How can a small protein hold on to a surface where charged arginines sit among oily phenylalanines and leucines? Covering the oily groups is favorable, but covering a charge costs it its water, so the binder must supply polar partners too. That is the problem posed by this site on a DUF7041 domain-containing protein from Clupeocephala.

The target sequence is: MFEAADDGISSSAMWPRHAQPASVIASVKLPDFWQSDPAPWFQHVEALFHLRGVTEDDSKYYLVVAALDQQSTRRVMQLLRDPPPRAKYASIKELLLRRYSQSAAERADKLLSLPGLGDGSAVDLMDSMLSLLGSDEGGFLFPHIFVRQLPHPVRAALANSPRLAAGDFRGLAEEADRVLLTARRTSVQSVLADSRLLVPEDTDQAMVAGVSSRRRKSDLCFFHQRFGHKARRCVPPCAFETQGNARASAQ

The starting design, a helical minibinder of 88 residues, is: SEEEYERKLKKFMKIFEPIRKQNLKEFKEIAKIEDEEEREDRILELAEETFDLLLAILEFLGLPVSEEINKILNQLFEELYEDFEKAR

Modelled complex:
């Protein structure tokens, strides 16, 4: 239906001259609302609006309402009874996102509760973790959680990987899988060979096992109280800094 | 925003529990190491990795590192070390 109705005021801004035909809007059907993934659902729906030429605020609003089940409808019923005169779509989008979005804490808990690597690949683990992140990206948090799921030899091999600093998560997972494949083959061989070859030998820093006279003050943090100068981390307040060996690595 | 701070802090403490359980699993593996020096180095490495993770979680939750947070962190690491002593 191509009818730009003149509503008694010519050239009213309420009715753009190239308004959408009603039959186009009636043929658009959104997927059912994704209660567990509201942000991706809206990204998908907004792509559909763009693809199908749905531009009117009322049209977007009523299409979203039609996609809600009974439970979701009840949660936004107050808005449905008294919708704002403008920006109805933005209002229902904001309300649904607020009511159904997982918090950052809930996502972190789920990531930490993953079953770990097991006998699977690091790429599969990475894909599972990216699926849980949603729109948060995670940034600096993501590499810490991913690396903790790997066996210690693999973590040690990745410690200096440039992919870690660059945020190349897929490349990092592929590198982890290459190290895992080597470690699994070496493990088979080490059942037949000397186990001392499995442990990387670091330089001897244990020579520093001197007597700690700084226990006079019990105002040292956990790290410096127990590990002294070996510690690279510090939890204020801590008197160890009076010796001028504070570490500035908080990345 | 005092309610928001307390809610975020409660969530941080809830997230700590699975980290504590994962660390206990690693402590049991570290306890199998015969060389005392290597064992202590591995404990320090795990503790420092855990500290970096907890700081990242605090930043992700929008919790500033304050005097109260530092006191909590010191106490949590004492608890983690007690878990290690029990796993020996």
């Amino acid at each position: 239906m191509f009818e730009a109705a003149d509503d008694g005021i010519s050239s009213s801004a309420m009715w753009p001259r190239h308004a959408q035909p009603a039959s186009v809007i009636a043929s658009v059907k959104l997927p059912d609302f994704w209660q567990s993934d509201p942000a991706p659902w809206f990204q998908h729906v907004e792509a559909l609006f763009h693809l199908r030429g749905v531009t009117e605020d009322d049209s977007k609003y009523y299409l979203v309402v039609a996609a809600l089940d009974q439970q979701s409808t009840r949660r936004v019923m107050q808005l449905l009874r008294d919708p704002p005169p403008r920006a109805k779509y933005a209002s229902i989008k904001e309300l649904l996102l607020r009511r159904y979005s997982q918090s950052a804490a809930e996502r972190a808990d789920k990531l930490l509760s993953l079953p770990g690597l097991g006998d699977g690949s690091a790429v599969d683990l990475m894909d599972s973790m990216l699926s849980l992140l949603g729109s948060d990206e995670g940034g600096f948090l993501f590499p810490h959680i991913f690396v903790r799921q790997l066996p210690h030899p693999v973590r040690a091999a990745l410690a200096n990987s440039p992919r870690l600093a660059a945020g190349d998560f897929r490349g990092l997972a592929e590198e982890a899988d290459r190290v895992l494949l080597t470690a699994r083959r070496t493990s088979v061989q080490s059942v037949l060979a000397d186990s001392r070859l499995l442990v990387p030998e670091d330089t001897d820093q244990a020579m520093v096992a001197g007597v700690s006279s700084r226990r006079r003050k019990s105002d040292l943090c956990f790290f410096h109280q127990r590990f002294g100068h070996k510690a690279r981390r510090c939890v204020p307040p801590c008197a160890f800094e009076t010796q001028g060996n504070a570490r500035a690595s908080a990345q | 925003s005092e309610e928001e701070y307390e809610r975020k802090l409660k969530k941080f403490m809830k997230i700590f529990e699975p980290i504590r359980k994962q660390n206990l699993k690693e402590f049991k593996e570290i306890a199998k190491i015969e060389d005392e020096e290597e064992r202590e180095d591995r404990i320090l490495e795990l503790a420092e990795e855990t500290f970096d993770l907890l700081l990242a979680i605090l930043e992700f939750l929008g919790l500033p590192v304050s005097e109260e947070i530092n006191k909590i962190l010191n106490q949590l690491f004492e608890e983690l070390y007690e878990d290690f002593e029990k796993a020996r």

All structures and binding changes here come from computer modelling, not measurement. Each trial mutates the current lead, the best design so far, and is compared with it. Residues numbered above 100 are the target's, and lower numbers are the binder's unless stated otherwise.

Do Glu49His and Asn70Gly make the binder less sticky toward the target? Yes, it is predicted to be less sticky. In helix 2, Glu49 forms a salt bridge with Arg155, which histidine, lacking a negative charge, cannot replace. In helix 3, glycine gives up most of Asn70's contact with Val235 and Pro236. Either loss could be responsible.

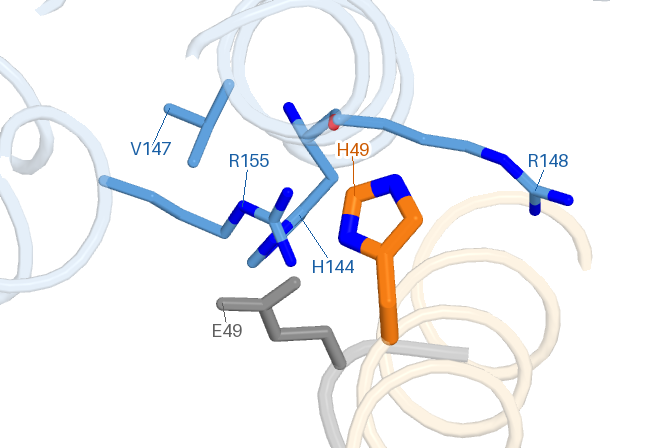
Glu49His near the target's Arg148 and Arg155, with the old side chain gray, the new one orange and target residues blue. Each close-up shows one of several predicted models, with close polar atoms joined by dashes; some don't hold up in repeat predictions, and the text doesn't count them.

Is the variant with Asn23Glu and Phe77Tyr worse at binding than the current lead? Yes, the model rates it worse. Glu23 turns a hydrogen bond with Arg148 into a salt bridge, and Tyr77 still lies against Phe222 and Phe223. Both look reasonable, but the binder shifts and Glu78 loses its salt bridge with Arg226, while Glu40 gains one. The contacts give no clear cause.

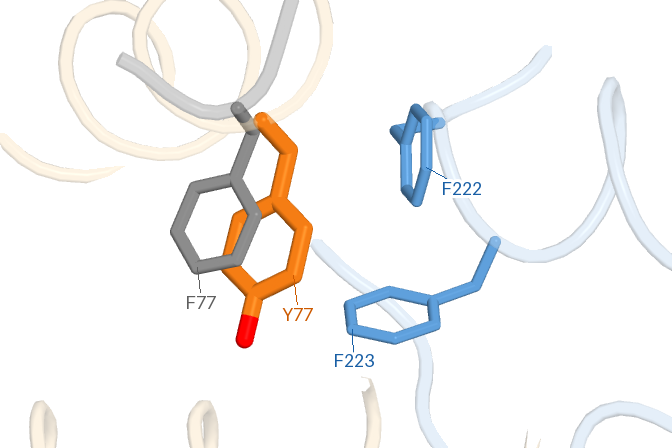
Phe77Tyr beside the target's Phe222 and Phe223.

What do Lys11Gln and Phe51Leu mean for target engagement? Probably no change, the model says. Gln11 lets go of Ala105, while Leu51 keeps the ring's partners, Phe223, Arg233 and Val235. This patch seems to tolerate a nonaromatic side chain, but the current lead stays.

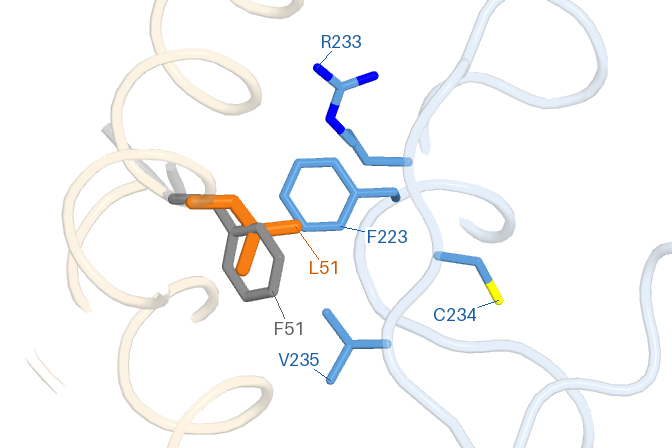
Phe51Leu with the target's Phe223, Arg233 and Val235.

With Glu59Lys and Tyr81Trp, does the binder become less sticky? No, it is predicted to become stickier, and both mutations are carried forward. Lys59 rests on Phe140 as the glutamate did, and Trp81 keeps Phe222 and Arg226. The larger ring may cover more surface, and a positive charge may suit the face of Phe140, but the two effects cannot be separated.

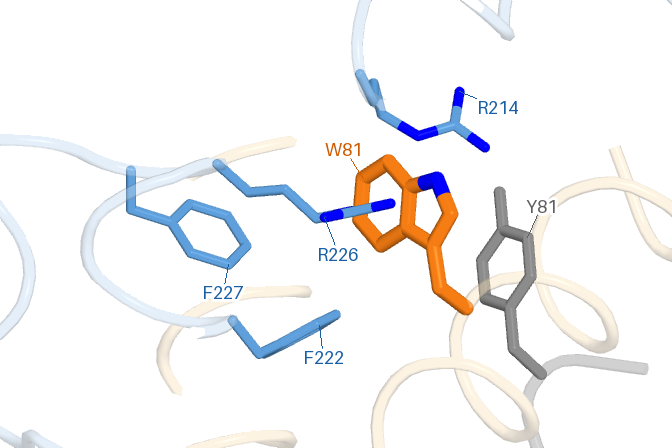
Tyr81Trp among the target's Phe222, Arg226 and Phe227.

Does the combination of Gln22Ala, Glu49Asp and Ile57Val bind worse than the current lead? Yes, its computed binding is worse. Each side chain gets shorter and loses its contact, though Gln22 and Ile57 were only grazing the target. Asp49 keeps its charge yet misses Arg155, and Glu26 loses its bridge to that arginine too, suggesting that reach matters alongside charge.

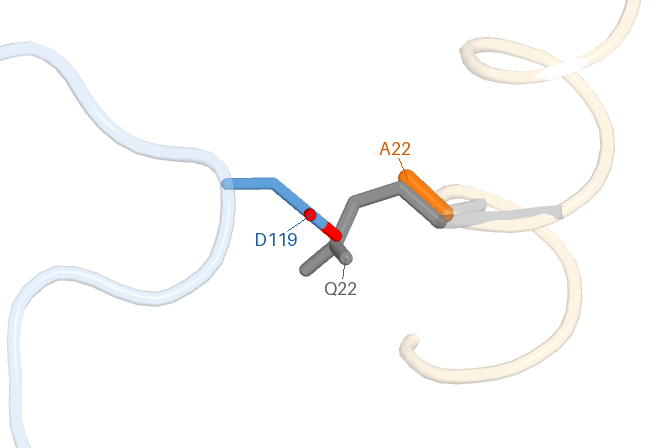
Gln22Ala with the target's Asp119, the old binder overlaid on the new pose.

How do Arg42Asp and Phe60Gly affect engagement? The prediction is weaker engagement. Asp42 leaves His152, and glycine removes a ring nestled among Ala104, Ala108, Gly138, Phe140 and Leu141. The binder moves, with helix 1 meeting the target's Asp58, Tyr62 and Ala66 instead. The ring may have been an anchor, though the charge reversal could also contribute.

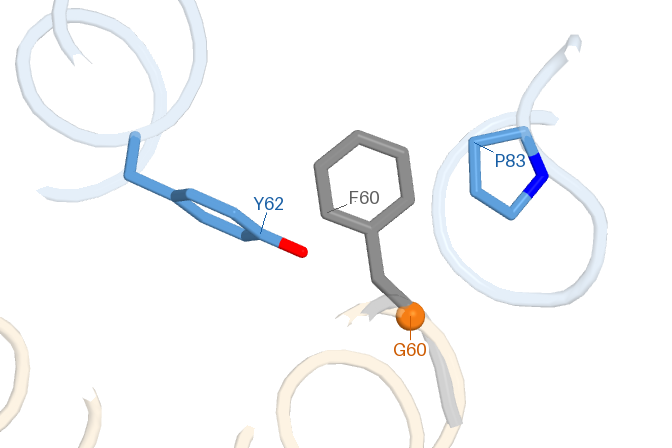
Phe60Gly with the target's Tyr62 and Pro83, the old binder overlaid on the new pose.

Is the binder less sticky with Glu26Asp, Glu40Asp and Asp52Asn? Yes, far less in the prediction, and the model cannot place it reliably. In the current lead, Glu26 pairs with Arg155 and Asp52 with Arg233, while Glu40 only brushes Phe227. Shortening one salt-bridging acid and neutralizing the other plausibly does the harm.

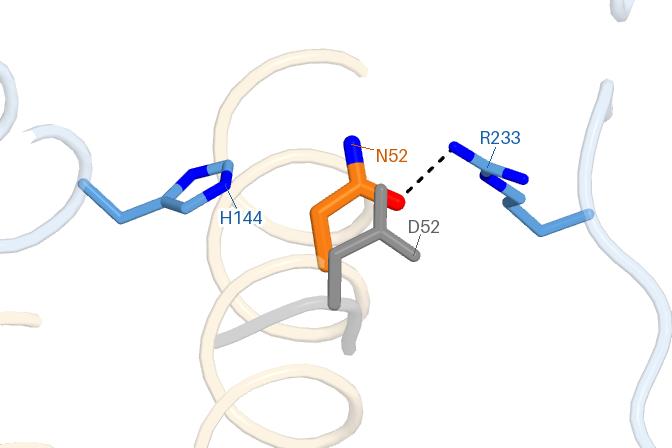
Asp52Asn near the target's His144 and Arg233.

Is a variant carrying Asp41Trp, Glu48Asp and Phe60Leu a poorer binder? Yes, it is predicted to be much poorer, with no trustworthy bound arrangement. It removes the acid paired with Lys230, shortens a glutamate that lies along Phe223, Arg232 and Arg233, and takes away the ring beside Phe140 and Leu141. Any of these could matter.

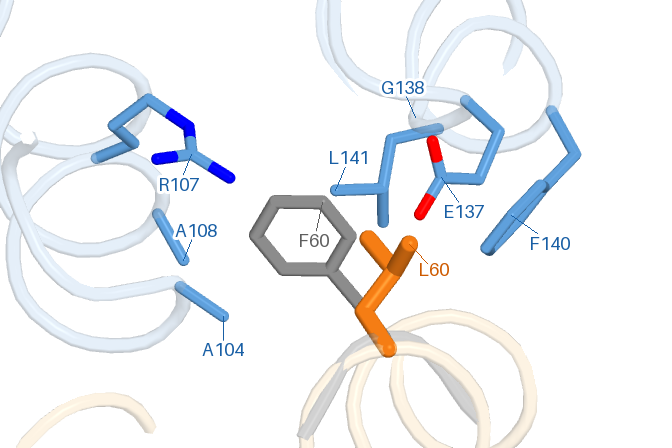
Phe60Leu near the target's Ala104, Phe140 and Leu141, the variant overlaid on the earlier design's pose.

What follows for engagement from Leu53Phe and Phe60Tyr? Probably stronger engagement, by the model's estimate, so this becomes the current lead. Leu53 touches His144 and Arg148, and phenylalanine extends that contact to Leu141 and Ile145. Tyr60 keeps Phe140 and Leu141 but releases its other neighbors. Fuller coverage at position 53 is a likely explanation, although it is not tested alone.

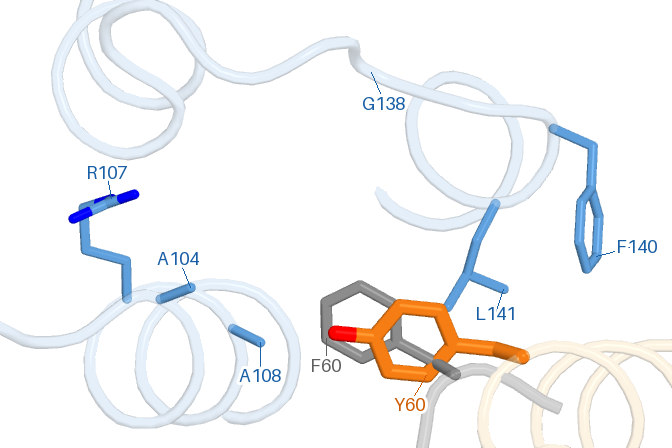
Phe60Tyr near the target's Ala104, Phe140 and Leu141.

Do Lys8Asn and Gln22Arg reduce stickiness? Yes, the modelled binder is less sticky. Position 8 has no lasting contact either way. Gln22 by now hydrogen-bonds to both the backbone and side chain of Arg148. Arginine keeps only the backbone bond and brings a positive charge near Arg155, where repulsion probably adds to the cost.

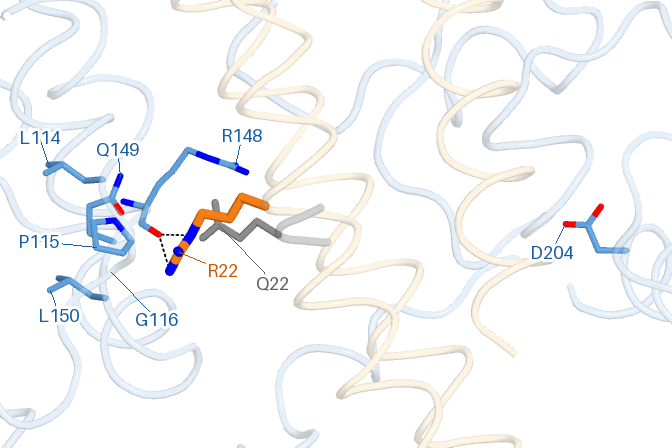
Gln22Arg near the target's Arg148 and Gln149.

Does the variant with Lys21Glu, Leu24Lys and Ile43Leu bind worse than the current lead? No, the predictions are comparable, and it is not kept. Positions 21 and 24 stay clear of the target. Leu43 settles more firmly against Phe227 than isoleucine does, but this brings no evident net gain.

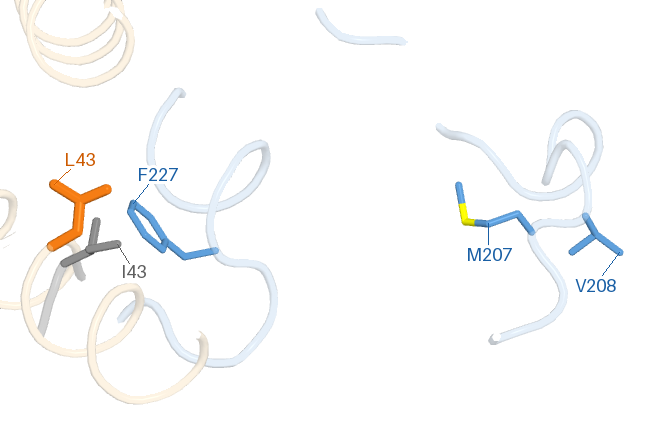
Ile43Leu beside the target's Phe227.

What consequence do Glu40Asn and Glu82Gln have for engagement? Probably none, according to the model, so the current lead stands. Position 40 skims Phe227 before and after, and position 82 has no regular partner. Neither acid forms a salt bridge in the current lead, which may be why their charges are dispensable.

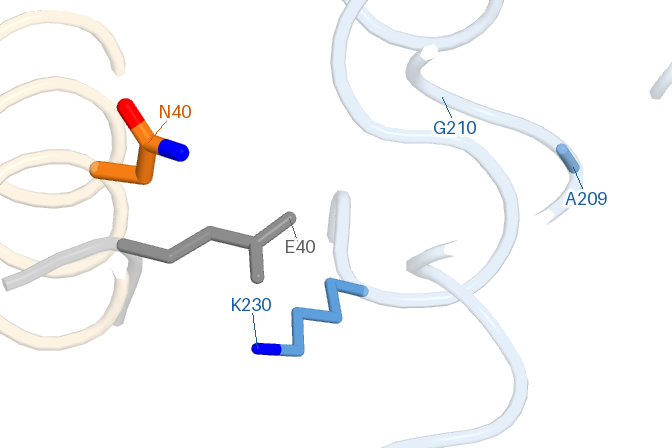
Glu40Asn near the target's Gly210 and Lys230.

With Gln22Lys, Phe27Gln and Phe51Ile, is the binder less sticky? Yes, that is the prediction. Lys22 forfeits the hydrogen bonds to Arg148 and only grazes Leu114 and Gln149. Position 27 remains out of contact, and Ile51 keeps the phenylalanine's partners. Losing the glutamine again looks costly, though the other mutations may share the blame.

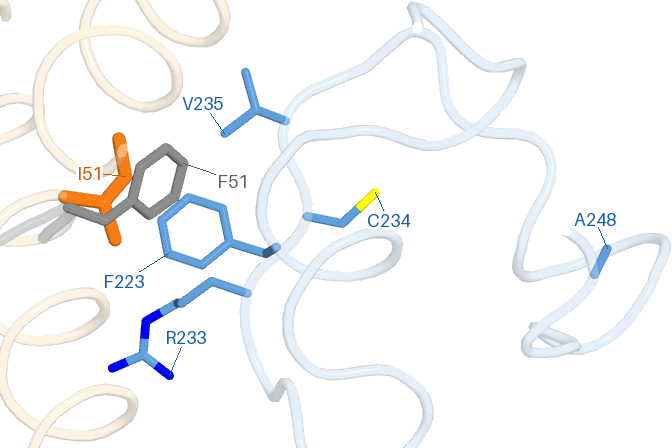
Phe51Ile with the target's Phe223, Arg233 and Val235.

Is the Pro18Ile, Glu45Asp and Phe51Tyr variant worse at binding? No, it is computed to be better and becomes the current lead. Asp45 keeps the hydrogen bond to His152 and adds a salt bridge with Arg232, so a shorter acid can suit this spot. Ile18 still meets Ser113, and Tyr51 still meets Phe223, Arg233 and Val235. Replacing proline may also steady helix 1, so the credit cannot be assigned.

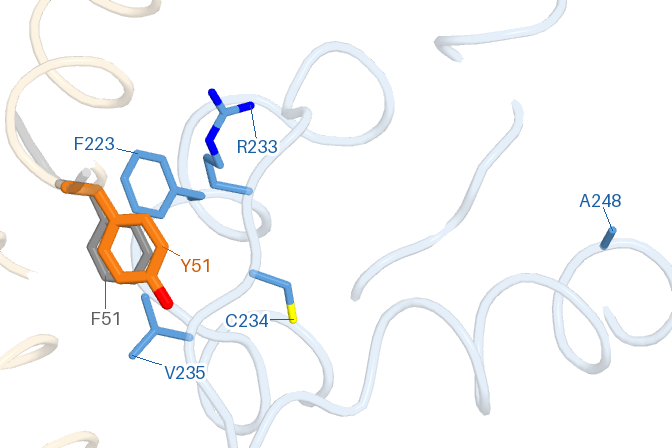
Phe51Tyr with the target's Phe223, Arg233 and Val235.

How does engagement respond to Leu46Tyr, Asp52Trp and Ala56Val? It is expected to be far weaker. Tyr46 gains contact with Arg155, and Val56 with Phe140 and His144. However, Trp52 abandons the salt bridge with Arg233 and scarcely reaches His144, while Asp45 loses its bond to His152. Added bulk apparently cannot make up for these polar pairings.

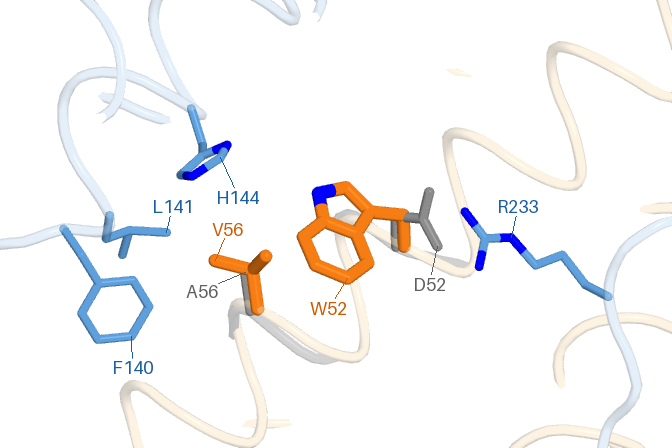
Ala56Val and Asp52Trp near the target's Phe140, His144 and Arg233.

Do Asp52Pro and Phe53Leu leave the binder less sticky? Yes, much less in the model. Pro52 touches Arg233 but cannot pair with its charge, and proline may distort helix 2. Leu53 keeps His144 and Arg148 but loses Leu112 and Ile145. Each replacement of Asp52 has come with a large predicted loss, which points to its salt bridge without isolating it.

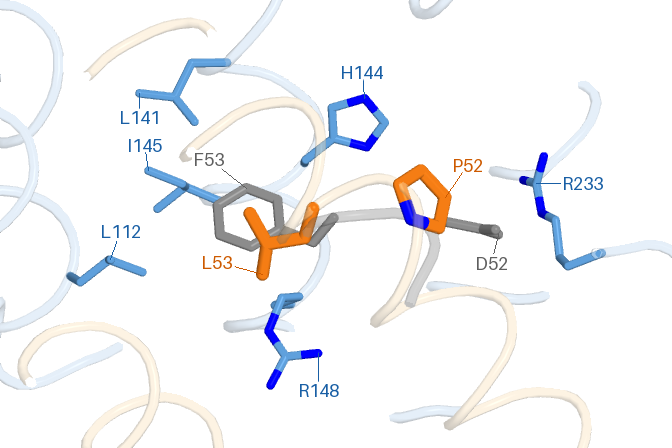
Phe53Leu and Asp52Pro near the target's Leu112, His144, Ile145 and Arg233.

Does the variant with Ile15Leu, Ala56Leu and Phe77Met bind worse than the current lead? No, it is predicted to bind better, and all three are kept. Leu15 trades Leu112 for Ala108 and Asp109. Leu56 lies against Phe140 and His144, where alanine made only glancing contact nearby, and flexible Met77 keeps Phe222 and Phe223. Filling the space at position 56 may help, but valine reached the same partners in a much weaker variant lacking Asp52, so that contact alone is not enough.

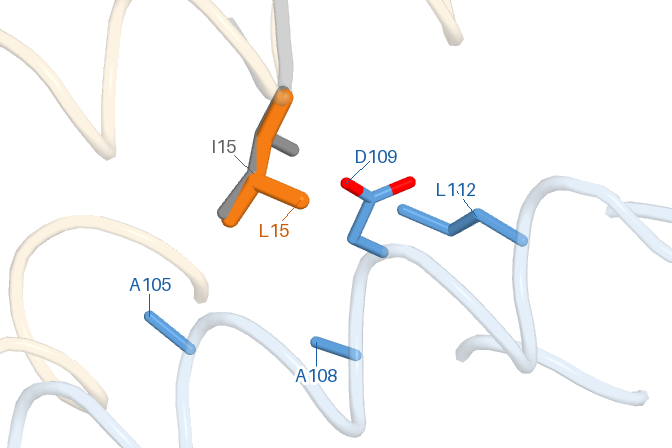
Ile15Leu near the target's Ala108, Asp109 and Leu112, the old binder overlaid on the new pose.

This is the best design overall, with a confidently modelled interface and far better predicted binding than the start. It carries Ile15Leu, Pro18Ile, Glu45Asp, Phe51Tyr, Leu53Phe, Ala56Leu, Glu59Lys, Phe60Tyr, Phe77Met and Tyr81Trp.

Its sequence is: SEEEYERKLKKFMKLFEIIRKQNLKEFKEIAKIEDEEEREDRILDLAEETYDFLLLILKYLGLPVSEEINKILNQLMEELWEDFEKAR

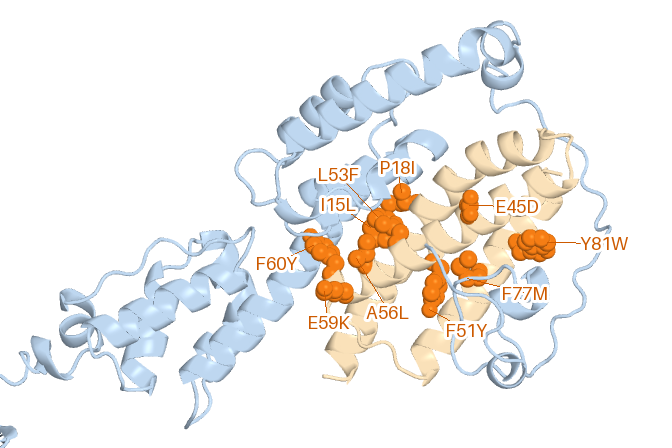
The final complex, with the target pale blue, the binder pale orange and side chains that differ from the start as orange spheres.

So what does this target want? The predictions favor covering two oily regions, although every mutation was tested in company. Around Leu112, Phe140, Leu141 and Ile145, they favor aromatic rings at binder positions 53 and 60, with leucine at 56. Around Phe222, Phe223 and Val235, they favor tyrosine at 51, methionine at 77 and tryptophan at 81.

They also favor acids of the right length for the target's positive charges: Asp52 for Arg233, Glu26 and Glu49 for Arg155, Asp45 and Glu48 for Arg232, and Asp41 for Lys230. Neutral Gln22 supplies hydrogen bonding to Arg148. Binder positions 21, 24, 40 and 82 appear more forgiving. The predictions argue against replacing Asp52, shortening the glutamates at 26, 48 and 49, putting a positive charge at 22, or removing the rings at 53 and 60.